# Designing a minibinder against a DUF3168 domain-containing protein

An exposed protein surface that mixes aromatic rings, charged side chains and open backbone poses a chemical problem: a binder must cover nonpolar groups while repaying every polar group it takes out of water. The site on this DUF3168 domain-containing protein offered such a mixture across strands, loops and helices.

Target sequence: MLTLADVKDWLKGFQVGEHFYCGKIDSKPEKTIGVYQRKPSGQPRVALGGLENTSYEVKQISVLVHWNQYSSQTEEAAASLYEKIRSAGEEGLTIRDTRVFFIRMEVPEPVDVGTDEGGIYERVIWFDVIYERSE

Starting binder, a helical design of 69 residues: DREREEMEALVRAFRRILRNPEDLSDGAWEFALDILREILKHPEYFDLLDAKDYEDAAFVAEEVQRRRQ

Predicted complex (target, then binder):
Amino acid sequence: MLTLADVKDWLKGFQVGEHFYCGKIDSKPEKTIGVYQRKPSGQPRVALGGLENTSYEVKQISVLVHWNQYSSQTEEAAASLYEKIRSAGEEGLTIRDTRVFFIRMEVPEPVDVGTDEGGIYERVIWFDVIYERSE
Amino acid sequence: DREREEMEALVRAFRRILRNPEDLSDGAWEFALDILREILKHPEYFDLLDAKDYEDAAFVAEEVQRRRQ
Repeated sequence: MLTLADVKDWLKGFQVGEHFYCGKIDSKPEKTIGVYQRKPSGQPRVALGGLENTSYEVKQISVLVHWNQYSSQTEEAAASLYEKIRSAGEEGLTIRDTRVFFIRMEVPEPVDVGTDEGGIYERVIWFDVIYERSE
Repeated sequence: DREREEMEALVRAFRRILRNPEDLSDGAWEFALDILREILKHPEYFDLLDAKDYEDAAFVAEEVQRRRQ
């Protein structure tokens, strides 16, 4: 089963960001990348990867790009990470020991979500990982 | 067009999966079949498929059927 920690370690290899976490964190220094699983809103409505498909699975990922006080630098960092994720999905890949068939970007670009309380700009990237079910 | 770009990405994934059919797991075969089903719901995207893709489609359908028995 593909875990959030596996996805986090995979993202670390793209060399965008300096701090990486999954789950909750008390404070985020600049250039922090957070990895979360999205909750589906109701039943799945996308034809690919429904519950009836028991031979492969879909993990729904949200990536928080928590960058710095400069909107343009935050945009550039998030766009760089987005393109690296998208590009990796163009070829088959393995995340840790899990064979990944496809990466579906759920947004056309990183979504600007403003700043946190400290004035740090943040962007969110949503994508799905379609991967081989393991025993 | 965002939807067409998604269908193009699915066609590329389909062709990539079928590049080495002897190495495919049950999950790979079923995902390949689900790609075909999604594209074939939309006649406006049939131009994305070539003759090789249609030959592969028949093979995928047969192989998934065989593996489910």

All structures and binding effects described here were computed, not measured. Each mutant was made from the running best and compared with it, and every substitution was in the binder.

## 1. L10F/D34M

In the starting binder, L10 in helix 1 rested on target F102, while D34 in helix 2 lay against target Y56 and hydrogen-bonded to it. The mutant was inferior by the score and was not carried forward. Its placement on the target was uncertain. Phenylalanine may have crowded the first contact, and methionine could not replace aspartate's hydrogen bond, but either could have been responsible.

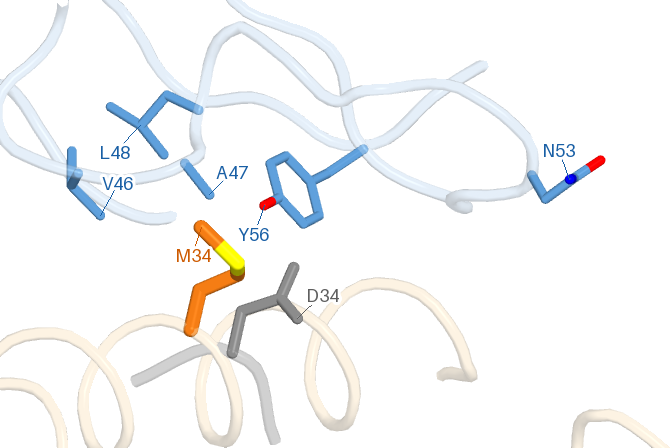
D34M is shown near target L48 and Y56, with the old side chain gray, the new one orange and target residues blue. Only one of the repeated predictions is pictured each time, with dashes for its possible hydrogen bonds; the discussion ignores those that don't recur across predictions.

## 2. E6A/E38A

Binder E6 formed a salt bridge with target R104, and E38 only grazed target A47. Replacing both with alanine was predicted to impair binding greatly. No reliable bound arrangement emerged. Losing the salt bridge without a replacement contact was a plausible cause, though the substitutions were not separated.

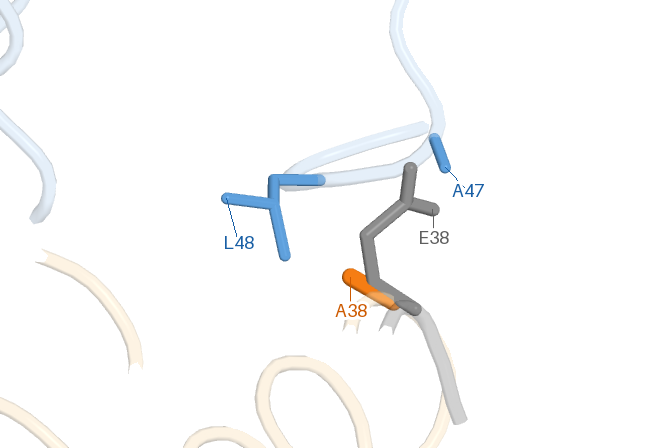
E38A is overlaid on the earlier design's pose beside target A47 and L48.

## 3. R2F

Near the start of helix 1, binder R2 made only glancing contact with target M105, V107 and P108. By the score, this mutant was far superior, and it became the running best. F2 settled against target E106, V107 and P108. A rigid ring probably covered the valine and proline better than a flexible, charged arginine could. The gain came despite lost contacts between binder R16 and target G92, and between binder F31 and target L48.

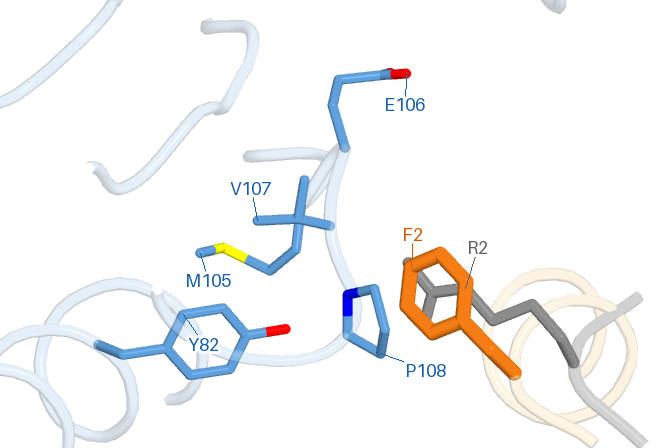
R2F is shown with target M105, E106, V107 and P108.

## 4. R12H/E38D

Binder R12, in helix 1, paired with target E90 while lying near the like charge of target R86. Binder E38 brushed target R45, V46 and R104. A large impairment of binding was predicted, and the model could not place the mutant with confidence. Histidine, shorter and mostly neutral, would be a poor partner for E90, although shortening residue 38 may also have mattered.

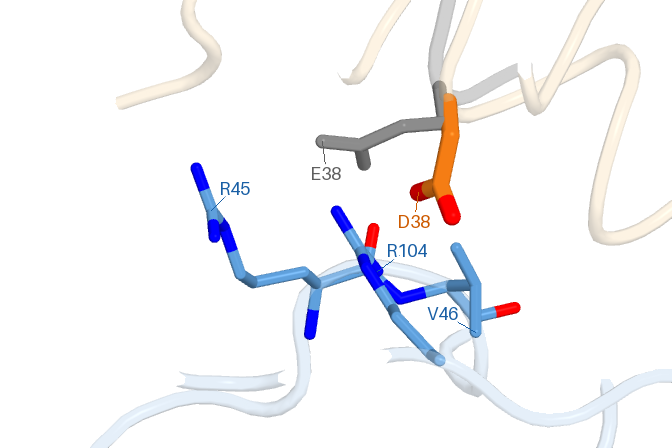
E38D is overlaid on the earlier design's pose near target R45, V46 and R104.

## 5. S25K/D34W

S25, in the loop after binder helix 1, hydrogen-bonded to target E132, and binder D34 did likewise with target Y56. The mutant proved far inferior by the score. With no dependable structure, its contacts could not be read. Two small polar residues had become much larger, so crowding or lost hydrogen bonds were possible explanations.

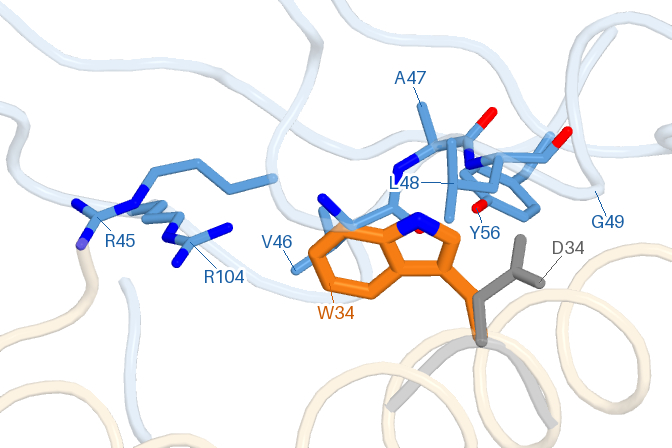
D34W is overlaid on the earlier design's pose among target residues including L48, Y56 and R104.

## 6. A13S/D26S

Binder A13, in helix 1, sat against target F102, and D26, in helix 2, scarcely reached target S55. The two serines were predicted to impair binding severely. Both positions kept their contacts, and binder R16 and F31 even regained target G92 and L48, so the contacts did not explain the result. A hydroxyl against an aromatic face, or serine's weaker preference for helices, may have been costly.

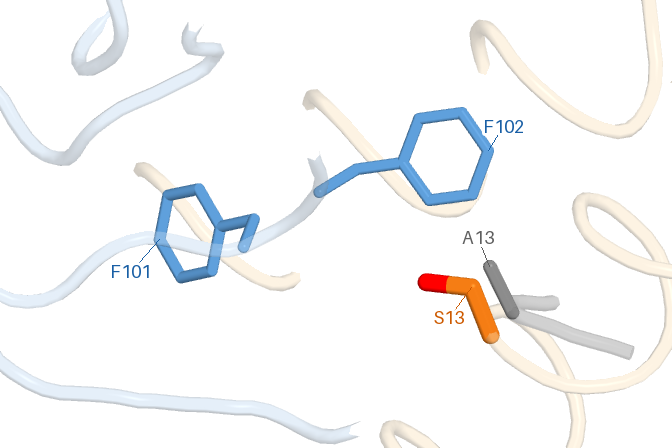
A13S is shown beside target F101 and F102.

## 7. R12K

This substitution kept the positive charge at binder position 12, where arginine formed the salt bridge with target E90. The score placed the mutant as inferior to the running best. K12 held no lasting contact with the target. Charge alone was apparently insufficient, perhaps because arginine reaches farther and can offer a carboxylate two hydrogen bonds at once.

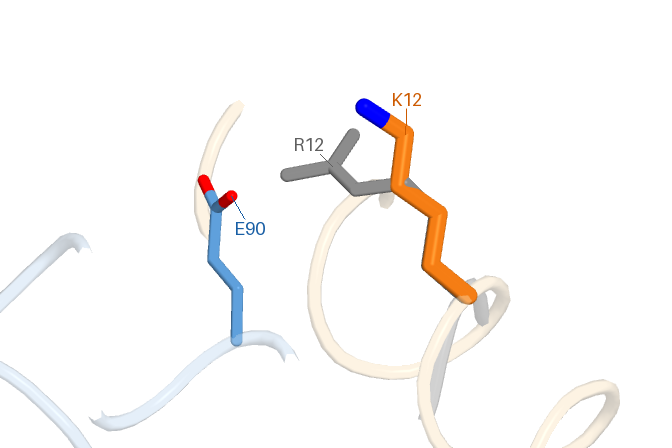
R12K is shown with target E90.

## 8. R12P

Proline next replaced the same binder arginine, the partner of target E90. The predicted impairment of binding was large. P12 made no stable target contact, and binder F2 lost its hold on target E106, V107 and P108, although binder D23 gained a backbone hydrogen bond with target R99. Proline lacks the amide hydrogen that a helix needs, so it probably distorted helix 1 as well as removing the salt bridge.

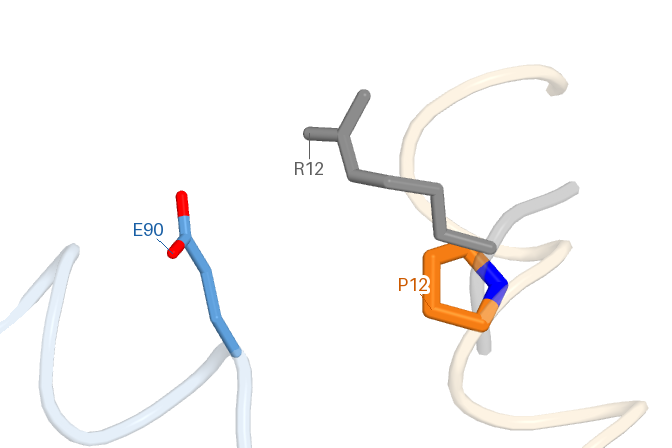
R12P is shown with target E90.

## 9. E6Q/L24Q

In the running best, binder E6 formed salt bridges with target R45 and R104, while loop residue L24 had no consistent target contact. The pair of glutamines was predicted to improve binding and joined F2 in the running best. Q6 lay against target M105 and hydrogen-bonded to its backbone, Q24 hydrogen-bonded to target R99, and binder R16 recovered target G92. Exposed salt bridges compete with water, so neutral hydrogen bonds may have been a good exchange. Neither glutamine could be credited alone.

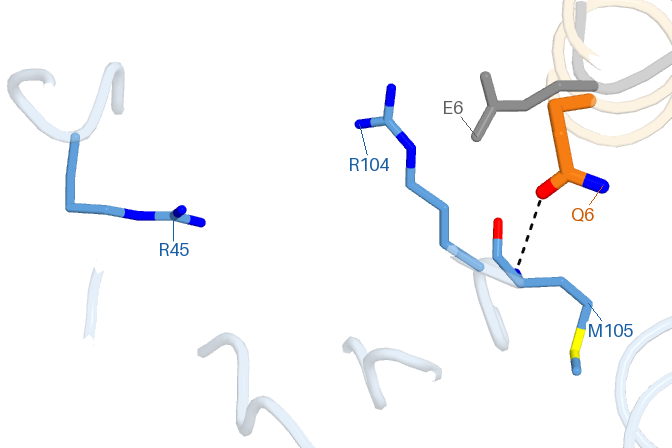
E6Q is shown with target R45, R104 and M105.

## 10. R16P/K41Q

Binder R16, in helix 1, hydrogen-bonded to the backbone of target E90 and F101 and lay across target E91 and G92. Binder K41 had no regular partner on the target. This mutant was inferior by the score. Neither new residue engaged the target. Elsewhere, binder A9 met target E90, L10 met target R104, and E38 formed a salt bridge with that arginine. These gains apparently did not repay the lost hydrogen bonds or any helix strain from proline.

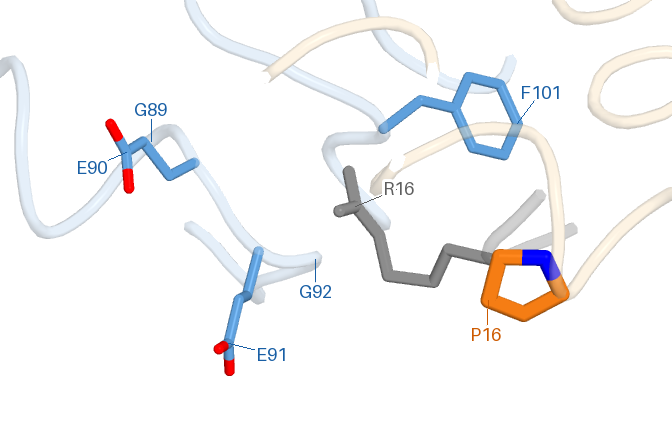
R16P is shown near target E90, E91, G92 and F101.

## 11. R37M/E62A

Binder R37, in helix 2, barely reached target G49, and E62, in helix 4, had no persistent target contact. The mutant came out superior by the score, and both substitutions were carried forward. Neither M37 nor A62 held a contact with the target, so the interface offered no explanation. Both residues suit helices, and an effect on the binder's own fold was possible.

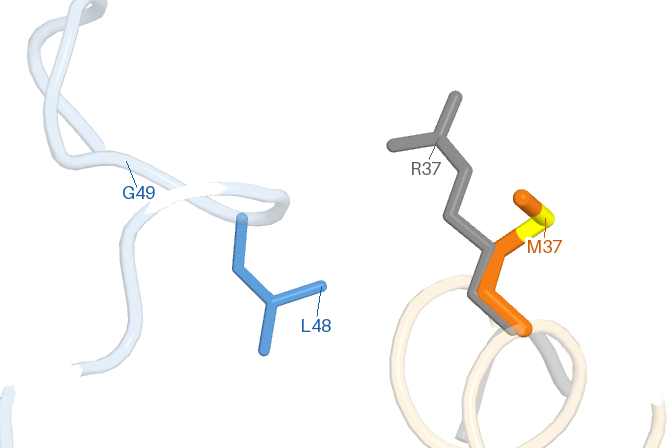
R37M is shown near target L48 and G49.

## 12. R16F

Here phenylalanine replaced binder R16, which bridged the backbone of target E90 and F101. The substitution was predicted to impair binding sharply. F16 found no steady contact, and binder Q6 no longer rested on target M105, though binder F31 regained target L48. Like proline, phenylalanine has no side-chain donor for backbone carbonyls, which suggested that this position depended on hydrogen bonding more than bulk.

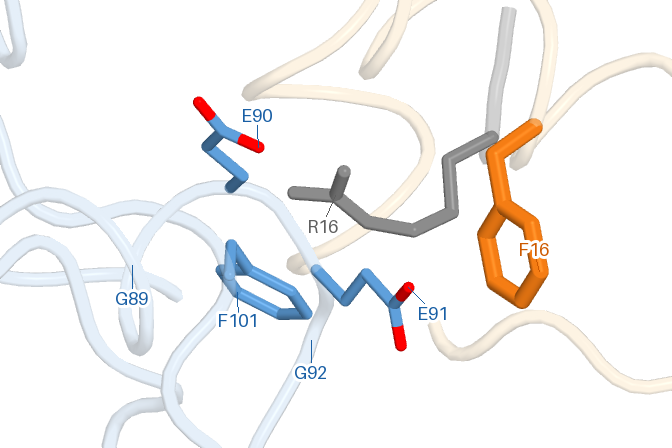
R16F is shown near target E90, E91, G92 and F101.

## 13. D34R

Binder D34 now touched target L48 as well as Y56, still hydrogen-bonding to the tyrosine. Reversing its charge gave a mutant far inferior by the score. R34 touched both residues but hydrogen-bonded to the backbone of target A47 instead. The binder shifted, losing the packing of Q6 on target M105 and of E30 on target T54. Together with the methionine and tryptophan mutants, this suggested that a short acceptor suited the space beside Y56.

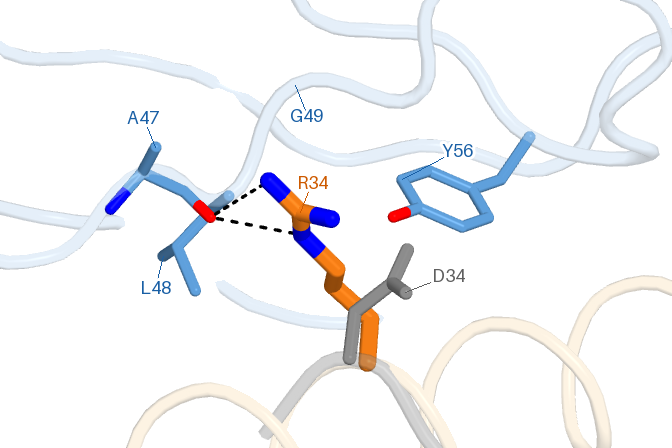
D34R is shown with target A47, L48, G49 and Y56.

## 14. S25K/F31L

Binder S25 hydrogen-bonded to target E132, and F31, in helix 2, nestled among target Y56, F101, F102 and I130. The prediction was that binding would be greatly impaired, and no convincing complex was obtained. Leucine may have underfilled the aromatic patch. However, S25K had also appeared in mutant 5, so it could have contributed to both losses.

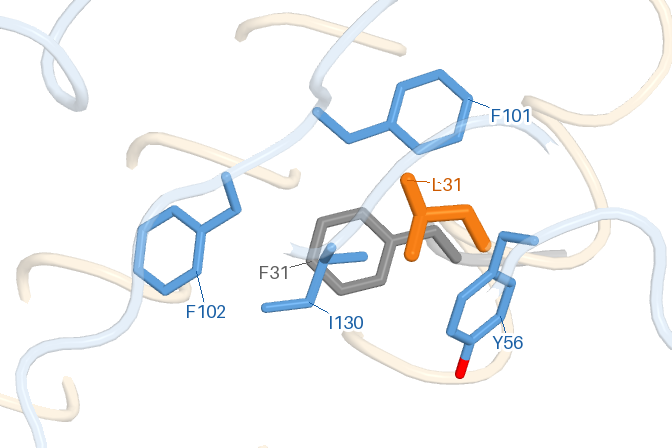
F31L is overlaid on the earlier design's pose among target Y56, F101, F102 and I130.

## 15. G27F/R68H

Binder G27, in helix 2, lay just within reach of target S55, Y56 and F101, while R68, in helix 4, formed a salt bridge with target E52. By the score, the mutant was inferior. F27 spread across target T54, S55, Y56, F101, E132 and R133, whereas H68 lost hold of the target. The broader contact may have buried polar groups unproductively, or simply failed to offset the missing salt bridge.

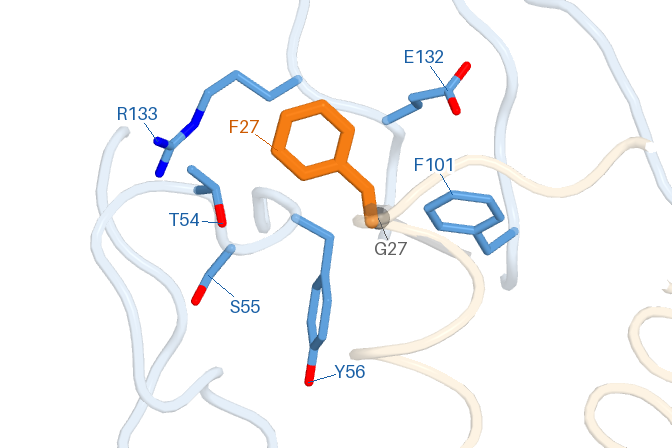
G27F is shown with target T54, S55, Y56, F101, E132 and R133.

## 16. Q6Y

Binder Q6 rested on target M105 and hydrogen-bonded to its backbone. Tyrosine here was predicted to impair binding. Y6 lay against target V46, F102 and R104 instead. Binder F31 and E38 picked up target L48 and A47, and binder E30 traded packing on target T54 for a hydrogen bond to its backbone. The added contacts were probably worth less than glutamine's fit to M105.

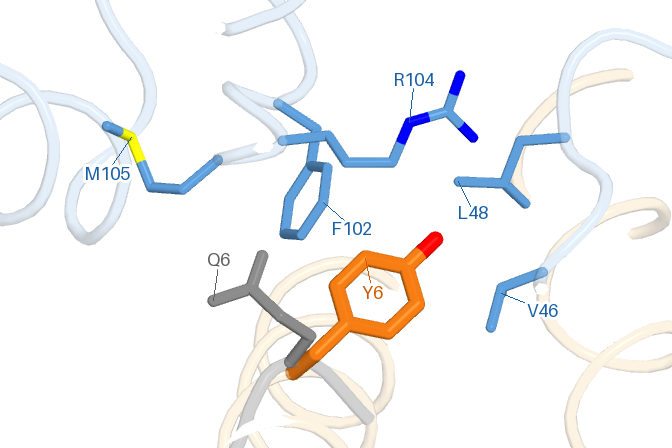
Q6Y is shown with target V46, F102, R104 and M105.

## 17. Q6N/A28T

These substitutions shortened binder Q6, the partner of target M105, and enlarged A28, which sat against target F101 from helix 2. The result was far inferior by the score. N6 kept the backbone hydrogen bond but no longer packed on M105, and T28 still touched F101. That lost packing, crowding by threonine, or the lower helix propensity of both residues could have been responsible.

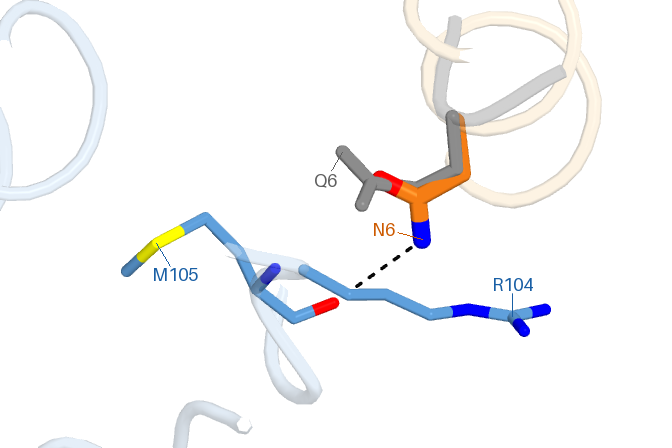
Q6N is shown with target R104 and M105.

## 18. D26N/F31R

Binder D26 skimmed target S55, while F31 occupied the patch formed by target Y56, F101, F102 and I130. This mutant was predicted to impair binding substantially, and its position on the target was unresolved. Putting a charge against nonpolar side chains was the likelier cause, though D26N was never tested alone.

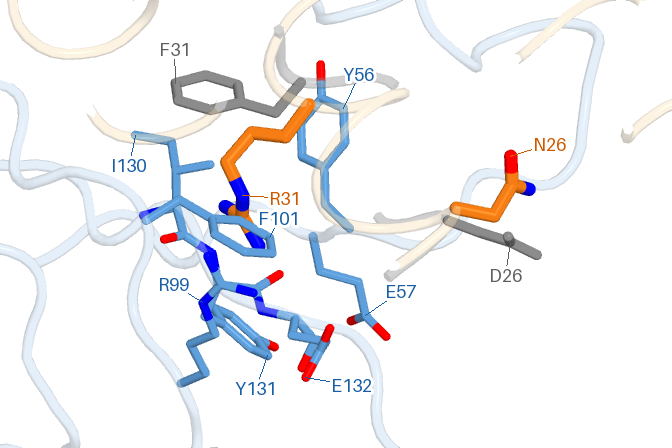
F31R and D26N are overlaid on the earlier design's pose near target Y56, F101, I130 and E132.

## What this target wants from a binder

The best design overall was mutant 11, carrying R2F/E6Q/L24Q/R37M/E62A. It was far superior to the start by the score, and its interface was modelled with confidence.

Final sequence: DFEREQMEALVRAFRRILRNPEDQSDGAWEFALDILMEILKHPEYFDLLDAKDYEDAAFVAAEVQRRRQ

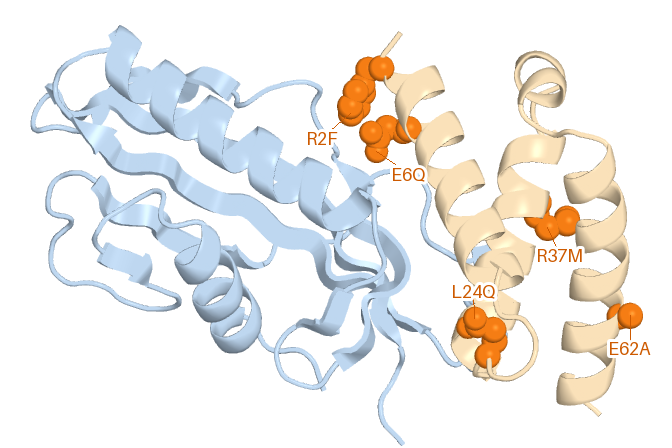
The whole final complex is shown with the target pale blue, the binder pale orange and side chains that differ from the start as orange spheres.

The predictions favored a nonpolar center, with binder A9, L10 and A13 on target F102, A28 on target F101, and aromatic F31 against both rings and target Y56 and I130. At the edge, they favored phenylalanine at binder position 2, covering target M105 through P108. This was the only gain traced to a single substitution.

Around that center, they favored polar side chains of particular length: binder Q6 for the backbone of target M105, R12 for target E90, R16 for the backbone of target E90 and F101, and short, acidic D34 for target Y56. Binder E30 also lay along target T54 to Y56. Support for binder Q24 with target R99, S25 with target E132, and R68 with target E52 came only from paired substitutions.

The predictions disfavored proline in helix 1, lysine in place of binder R12, and large residues in place of Q6 or D34. They also argued, less directly, against polar or resized side chains in the center. Extra contact was not enough when it came at the cost of a well-placed hydrogen bond or salt bridge.